The target is a nucleotidyltransferase family protein from a Gemmatimonadales bacterium.

Target sequence: MSLLDLVAGLLGARIRFIVAGGVAGTVHGSRRVTDDLDILYDTEPGNRQALAKLLAEWHAHPRGIPAGLPFIMDVQTLWTADVLTLTTDKGLLDIFGSMKGVGTYADALPGAVKITIETGKLLSLSLQQLIAAKRAANRPKDREHLIELEALRELSGES

Starting nanobody, numbered sequentially along the chain: EVQLVESGGGLVQPGGSLRLSCAASDYLKSIYIMGWYRQAPGKGREFVAAININGRTYYADSVKGRFTISRDNSKNTVYLQMNSLRAEDTAVYYCAALVARRQFSAYWGQGTQVTVSS

Co-folded model of the target and the binder:
């Protein structure tokens, strides 16, 4: 599965989202390898319903839950859990209703960066927003990534 | 942390009944799905039954028609009514909960022994 398949499907279903995590880093010049897609999605009820429908069609299933436990991907699930780390038919997708250090889709939207790719136009966190998200998460891998991201910010002259 | 406390296990004859209880330390409405697993000696833990936040119930094929899961939100308790018990139902029964605060986390009880023996 590829990150492009995930993005194409989200765009094709007209889901409102902002790319975060490692892919957002790649947008800003990061050389770190990433194998999953992280998105900050608009929790507006219509968008949440469309996303739940798409994820159900992709047989989305959360990682790290007990084997055999029934799971239904629906709008109630998206309402119940702010963060879902999912395996789907299209690849690994982590979805965020809000992100520490950044906030909601609405909070991030004014600062988000517009990117044009072969499959369409999408939004990514700015480098500043991505740094804020990584600082707030503060896992060992985030601290390592921050070193590169801070250097990239200095080179770009952004603040 | 969610704490789960099971009760109601014991020794019963084939064809008999037992009712297991699992009391949760948090409101059941904050628990996405709650249910029961069992583990027989030398075997892996297997799914038995679950009830989700909306009251929808799920059963393993081996227990359908014999076991009924239910919940009482006022007592923060989930019940497993086990009827027509068979020797193969002998196991330690574990209460399990999937809780969504920010993201899903799984919690387990300590287990209660059910023994079906003549």
């Amino acid at each position: 599965m590829s990150l492009l398949d995930l993005v194409a499907g989200l765009l094709g279903a007209r889901i409102r989202f902002i790319v975060a995590g490692g892919v957002a880093g790649t947008v800003h010049g990061s050389r770190r390898v990433t194998d999953d897609l992280d998105i900050l999605y608009d929790t507006e009820p219509g968008n949440r319903q469309a996303l739940a429908k798409l994820l159900a069609e992709w047989h989305a299933h959360p990682r790290g839950i007990p084997a055999g436990l029934p799971f239904i991907m629906d709008v109630q699930t998206l309402w119940t859990a702010d963060v879902l780390t999912l395996t789907t038919d299209k690849g690994l997708l982590d979805i965020f209703g809000s992100m520490k250090g950044v906030g909601t889709y609405a909070d991030a939207l004014p600062g988000a960066v517009k990117i044009t790719i072969e499959t369409g136009k999408l939004l990514s966190l700015s480098l500043q927003q991505l740094i804020a998200a990584k600082r707030a998460a503060n896992r060992p891998k985030d601290r390592e990534h921050l070193i590169e991201l801070e250097a990239l910010r200095e080179l770009s002259g952004e603040s | 942390e969610v704490q789960l406390v099971e009760s109601g296990g014991g020794l019963v004859q084939p064809g008999g009944s037992l009712r297991l209880s699992c009391a949760a330390s948090d409101y059941l409405k904050s628990i996405y799905i709650m249910g029961w697993y069992r583990q027989a000696p030398g075997k892996g833990r297997e799914f038995v039954a679950a009830i989700n936040i909306n009251g929808r119930t799920y059963y393993a094929d081996s227990v359908k028609g014999r076991f009924t899961i239910s919940r009482d939100n006022s007592k923060n308790t989930v019940y497993l009514q086990m009827n027509s018990l068979r020797a193969e139902d002998t196991a330690v029964y574990y209460c399990a909960a999937l809780v969504a605060r920010r993201q899903f986390s799984a919690y387990w009880g300590q287990g209660t022994q059910v023994t079906v023996s003549s």

Every structure and binding effect described here was predicted by computation rather than measured.

## Round 1: A106M

Carrying A106M, the binder was predicted to bind better than the parent sequence. In CDR3, Ala106 had rested against the target's Pro66. The longer methionine kept that contact and reached Leu69, which the binder's Tyr37 now packed against too. Fuller coverage of this greasy target loop probably explained the gain, and the mutation was kept.

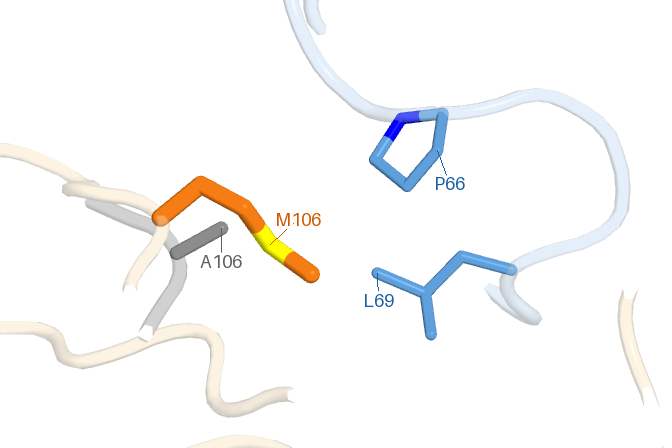
A106M beside Pro66 and Leu69, with the old side chain in gray, the new one in orange and target residues in blue. These views use one predicted model apiece and draw its polar contacts as dashes; the discussion ignores those that don't recur across predictions.

## Round 2: L98W+R102L

Taking on L98W+R102L brought a large loss of predicted binding. No reliable complex emerged, so only the old CDR3 contacts offered clues. Leu98 had nestled against the target's Ile65 and Leu69, where tryptophan may have been too bulky. Arg102 had formed a salt bridge with the target's Asp82 and hydrogen bonds with Ser98, which leucine's side chain could not replace.

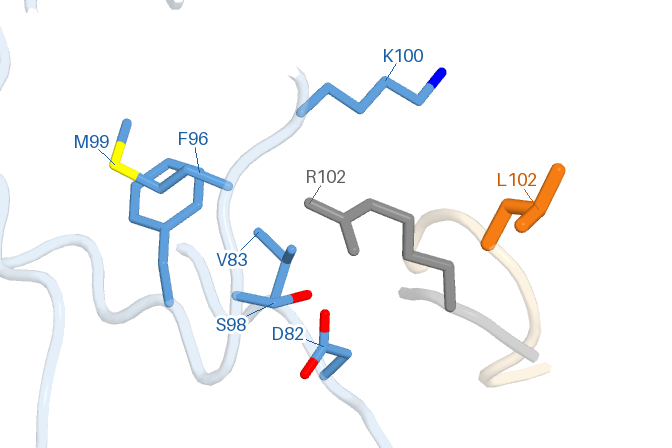
R102L, laid onto the earlier design's pose, near Asp82, Val83 and Ser98.

## Round 3: Y32F+R101V+F104G

Under Y32F+R101V+F104G, predicted affinity went down sharply, and the binding mode became uncertain. Tyr32 in CDR1 had hydrogen-bonded to the target's Thr77 and Ile72 backbone, and phenylalanine lacked its hydroxyl. In CDR3, glycine removed the ring that had packed against the target's Phe71, Thr77, Ala81 and Leu84. Arg101 had only grazed the target, making the other two mutations likelier culprits.

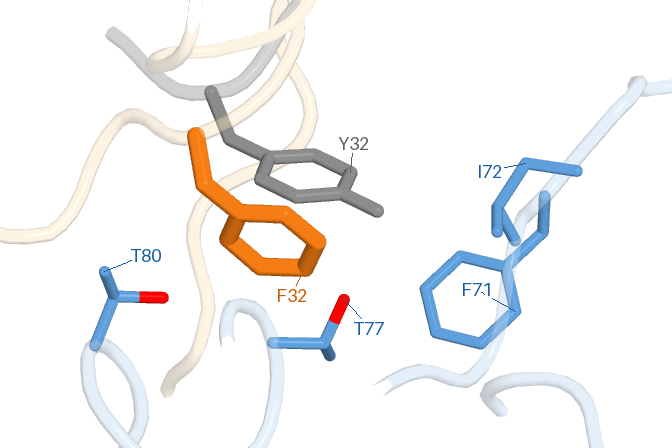
Y32F with target residues Phe71, Ile72, Thr77 and Thr80.

## Round 4: I33N+R102N

In the I33N+R102N variant, the binder's modelled hold on the target was far weaker, with no dependable placement. Ile33 in CDR1 had lain against the target's Leu69 and Pro70, a nonpolar surface likely to suit an amide poorly. At binder position 102, asparagine also gave up the charge that had paired with the target's Asp82.

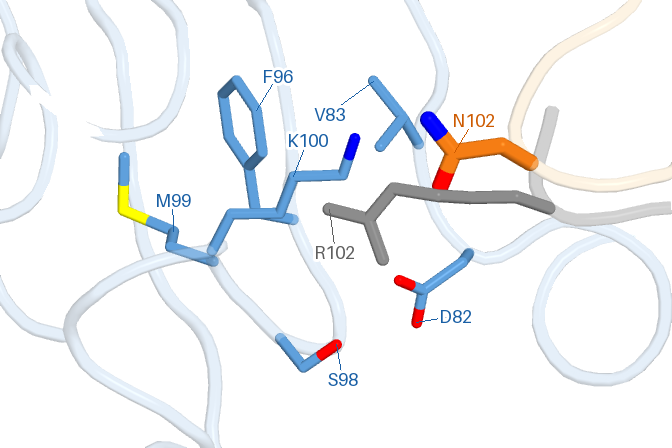
R102N near the target's Asp82, Val83 and Ser98.

## Round 5: L98Y

With L98Y, the binder was predicted to bind worse than the parent sequence. Tyrosine kept leucine's contacts with the target's Ile65 and Leu69 and added Pro62 and Phe71, but Ala50 in CDR2 lost touch with the target's Pro70. In this sequence, the ring may have nudged the interface out of its earlier fit. Touching more residues did not guarantee a better design.

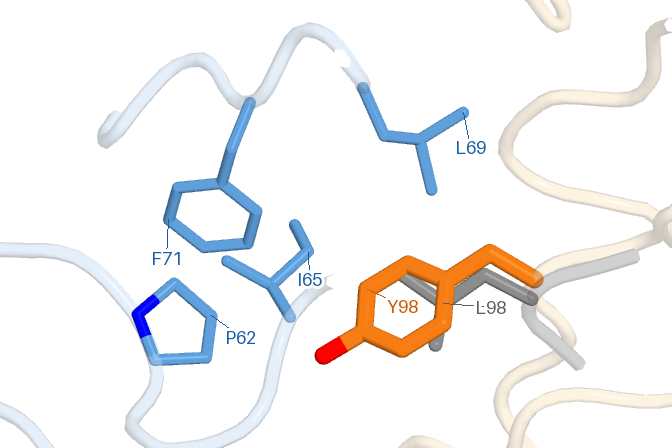
L98Y among the target's Pro62, Ile65, Leu69 and Phe71.

## Round 6: A50G+R101Q+R102N

Adding A50G+R101Q+R102N resulted in a loss of predicted binding. Gly50 lacked the methyl group that had met the target's Pro70, while Gln101 stayed as peripheral as the arginine before it. Asn102 preserved the backbone hydrogen bonds to the target's Asp82 and Val83, but lost the salt bridge, the Val83 packing and the bonds to Ser98. Backbone pairing thus survived without arginine, though its side chain probably added strength.

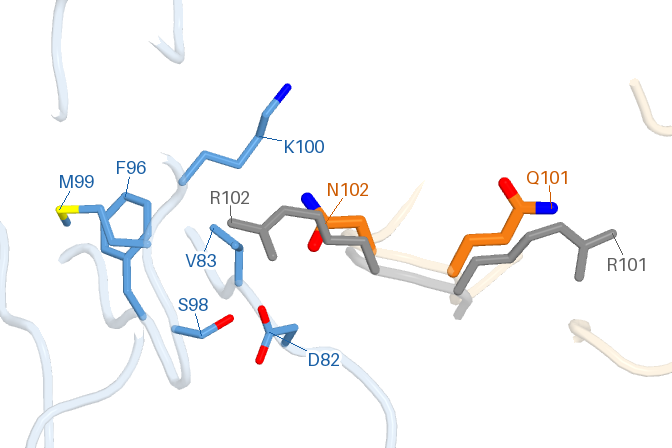
R102N and R101Q, with target residues including Asp82, Val83 and Ser98.

## Round 7: Y58M+F104W

Under Y58M+F104W, computed affinity fell steeply, and no trustworthy complex was found. Tyr58 in CDR2 had packed on the target's Pro70, and methionine offered no flat aromatic face for the proline ring. Tryptophan kept binder position 104 aromatic but may have overfilled the space between the target's Phe71, Thr77, Ala81 and Leu84. Either could have been responsible.

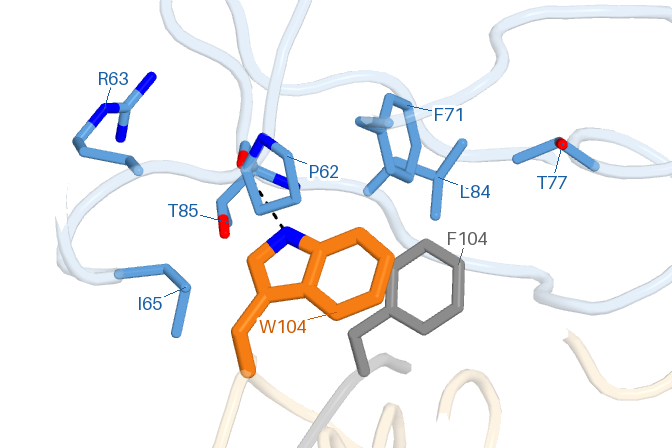
F104W near the target's Pro62, Phe71, Thr77 and Leu84.

## Round 8: L98I+F104I

The L98I+F104I variant had a much weaker predicted grip, and its position on the target was unresolved. Both CDR3 sites stayed hydrophobic, but isoleucine branches close to the backbone. It may have matched neither leucine's fit against the target's Ile65 and Leu69 nor phenylalanine's reach toward Phe71 and Leu84. Greasiness alone seemed insufficient.

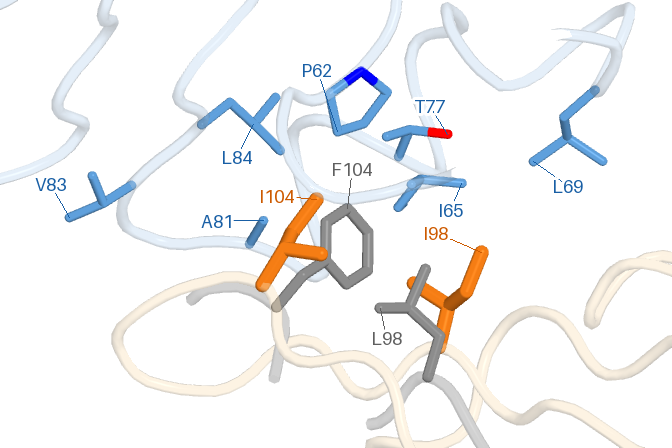
F104I and L98I with target residues including Ile65, Leu69, Ala81 and Leu84.

## Round 9: Y32F+F104D

Carrying Y32F+F104D, the binder was expected to bind far worse than the parent sequence. It again lacked the Tyr32 hydroxyl and had no convincing bound arrangement. Aspartate put a charge where Phe104 had met a largely nonpolar part of the target, probably at a high cost in shedding water. Since Y32F again came with a change at 104, its own effect remained unknown.

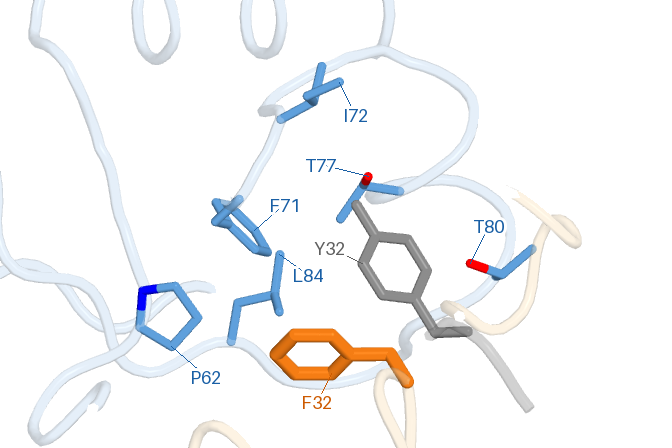
Y32F near the target's Phe71, Ile72, Thr77 and Thr80.

## Round 10: R56Y+L98A+M106I

Taking on R56Y+L98A+M106I caused a large drop in predicted binding, leaving no clear way to dock. Arg56 in CDR2 had merely brushed the target's Ile72. Leu98 and Met106, however, had together covered the target's Ile65, Pro66 and Leu69. Shortening both side chains plausibly left that patch poorly packed.

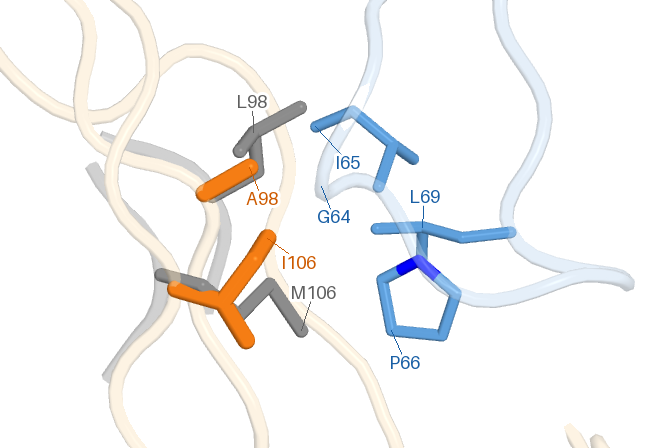
M106I and L98A beside the target's Ile65, Pro66 and Leu69.

## Round 11: I33V+I53S

Under I33V+I53S, predicted affinity held about steady. Valine, one carbon smaller than isoleucine, still packed on the target's Leu69 and Pro70. In CDR2, Ile53 had only skimmed the target's Gln76, and serine made no lasting contact. Little of substance appeared to change, and the parent sequence stayed as it was.

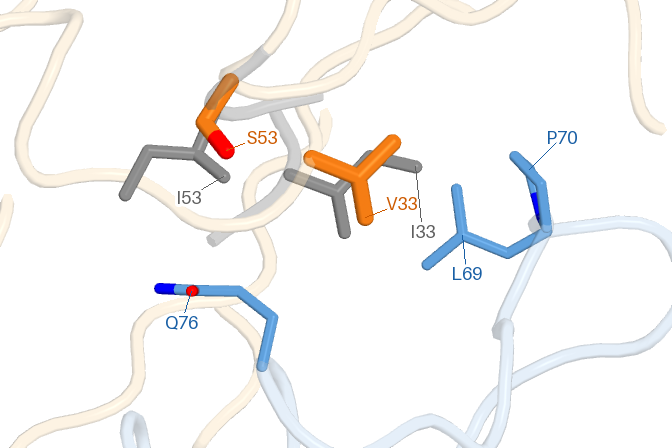
I33V and I53S with the target's Leu69, Pro70 and Gln76.

## Round 12: I33F+I53F

In the I33F+I53F variant, the computed hold was far weaker, and no credible complex formed. The same two binder positions had now grown larger. Since Ile53 had sat at the fringe near the target's Gln76, crowding of Phe33 against the target's Leu69 and Pro70 was the likelier explanation, though it was not tested alone.

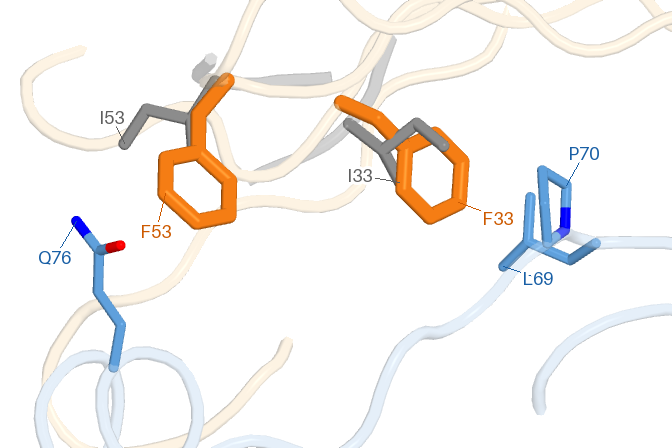
I33F and I53F with target residues Leu69, Pro70 and Gln76.

## Round 13: I33V+Y58F

With I33V+Y58F, the binder was predicted to bind better than the parent sequence. Val33 retained the target's Leu69 and Pro70 as partners, and Phe58 packed on Pro70 as tyrosine had. These unchanged contacts did not explain the gain. Dropping the hydroxyl may have suited the nonpolar surroundings, but neither mutation was isolated. Both were carried forward.

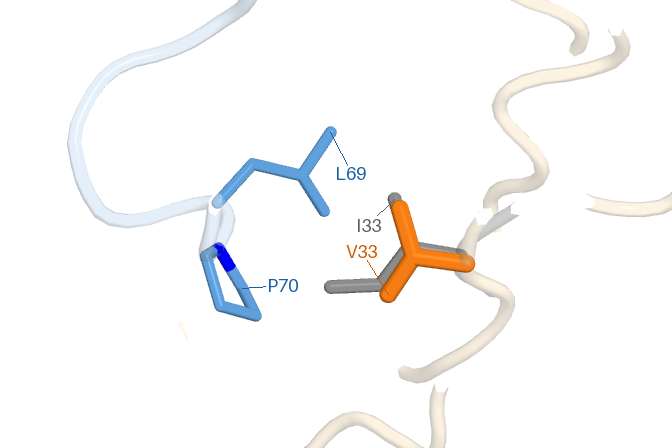
I33V against the target's Leu69 and Pro70.

## Round 14: I53S+M106V

Introducing I53S+M106V led to a loss of predicted binding. Val106 still touched the target's Pro66 but traded Leu69 for Ile65. Ser53 lost isoleucine's faint contact with the target's Gln76, and the binder's neighboring Asn54 lost a hydrogen bond to that residue. Since I53S had been tolerated in round 11, valine's shorter reach was the stronger suspect.

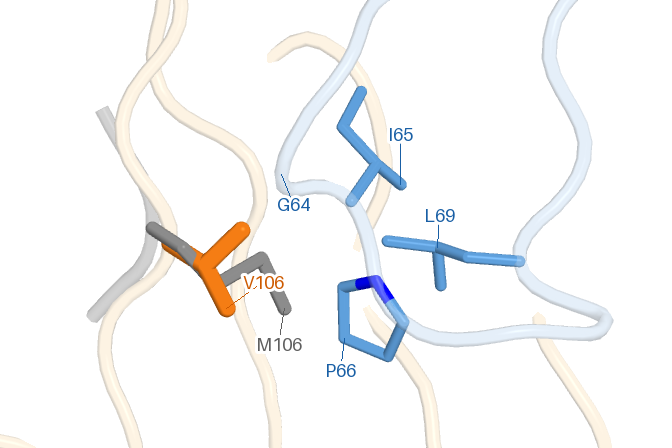
M106V near the target's Gly64, Ile65, Pro66 and Leu69.

## Round 15: M34I+N52H+L98Y

Under M34I+N52H+L98Y, predicted affinity went up. In CDR2, His52 packed on the target's Ile72, which asparagine had hardly reached. CDR1 position 34 made no stable target contact before or after. Tyr98 touched Ile65 and Leu69 just as leucine had, without the extra contacts of round 5.

Elsewhere in the binder, Arg102 gained packing on Asp82, Phe104 exchanged Phe71 for Thr80, and Asn54 lost its bond to Gln76. Tyrosine had hurt on its own in an earlier parent sequence, so it either fitted differently here or was outweighed by its companions. All three mutations were kept.

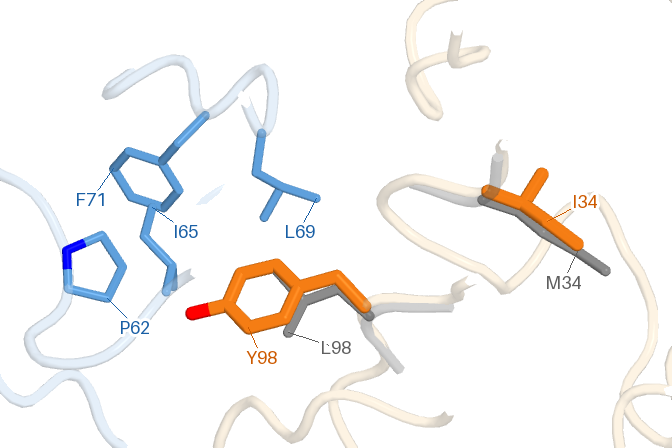
L98Y and M34I with the target's Pro62, Ile65, Leu69 and Phe71.

## Round 16: Y32I+A50N+H52S

The Y32I+A50N+H52S variant had a far weaker predicted hold, with no reliable bound structure. Isoleucine removed Tyr32's hydrogen bonds and the ring that had met the target's Phe71, Thr77 and Thr80. Asparagine put a larger, polar group where Ala50 had faced the target's Pro70, and serine was probably too short to reach Ile72. Their effects could not be separated.

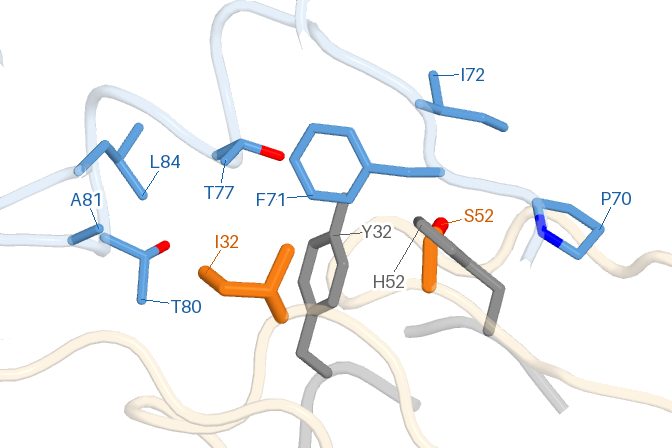
Y32I and H52S near the target's Pro70, Phe71, Ile72, Thr77 and Thr80.

## What this target wants

The best design came from round 15 and carried I33V+M34I+N52H+Y58F+L98Y+A106M. It had a confidently modelled interface and was predicted to bind far better than the starting nanobody.

Final sequence: EVQLVESGGGLVQPGGSLRLSCAASDYLKSIYVIGWYRQAPGKGREFVAAIHINGRTFYADSVKGRFTISRDNSKNTVYLQMNSLRAEDTAVYYCAAYVARRQFSMYWGQGTQVTVSS

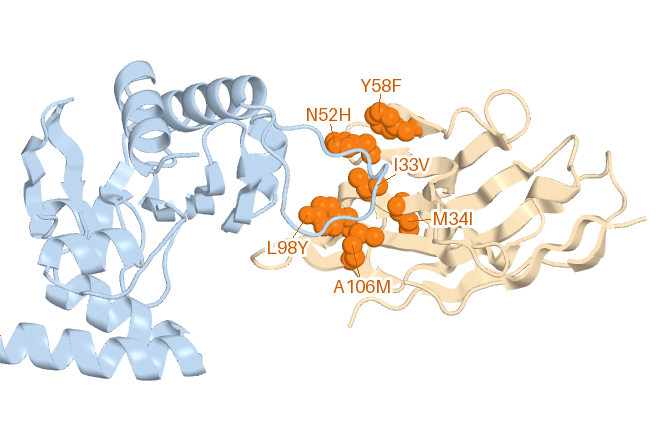
The final complex, with the target in pale blue, the binder in pale orange and side chains that differ from the start as orange spheres.

The predictions favored close, largely nonpolar packing along the target's loop from Ile65 to Ile72. On the binder, that meant valine or isoleucine at 33, alanine at 50, an aromatic ring at 58 and methionine's reach at 106. Position 98 took leucine or, depending on context, tyrosine, and His52 extended the packing to Ile72. The framework residues Tyr37, Phe47 and Trp108 also held this loop but were never varied.

Beside that loop, the predictions favored keeping three binder anchors: Tyr32 for its ring and hydrogen bonds, Phe104 for its fit against the target's Thr77, Thr80, Ala81 and Leu84, and Arg102 for its links to the target's Asp82 and Ser98. Every variant that altered one of them fared worse, though always alongside other mutations. The changes to avoid appeared to be replacing these anchors, putting polar or bulky groups at 33, and shortening the side chains at 98 and 106.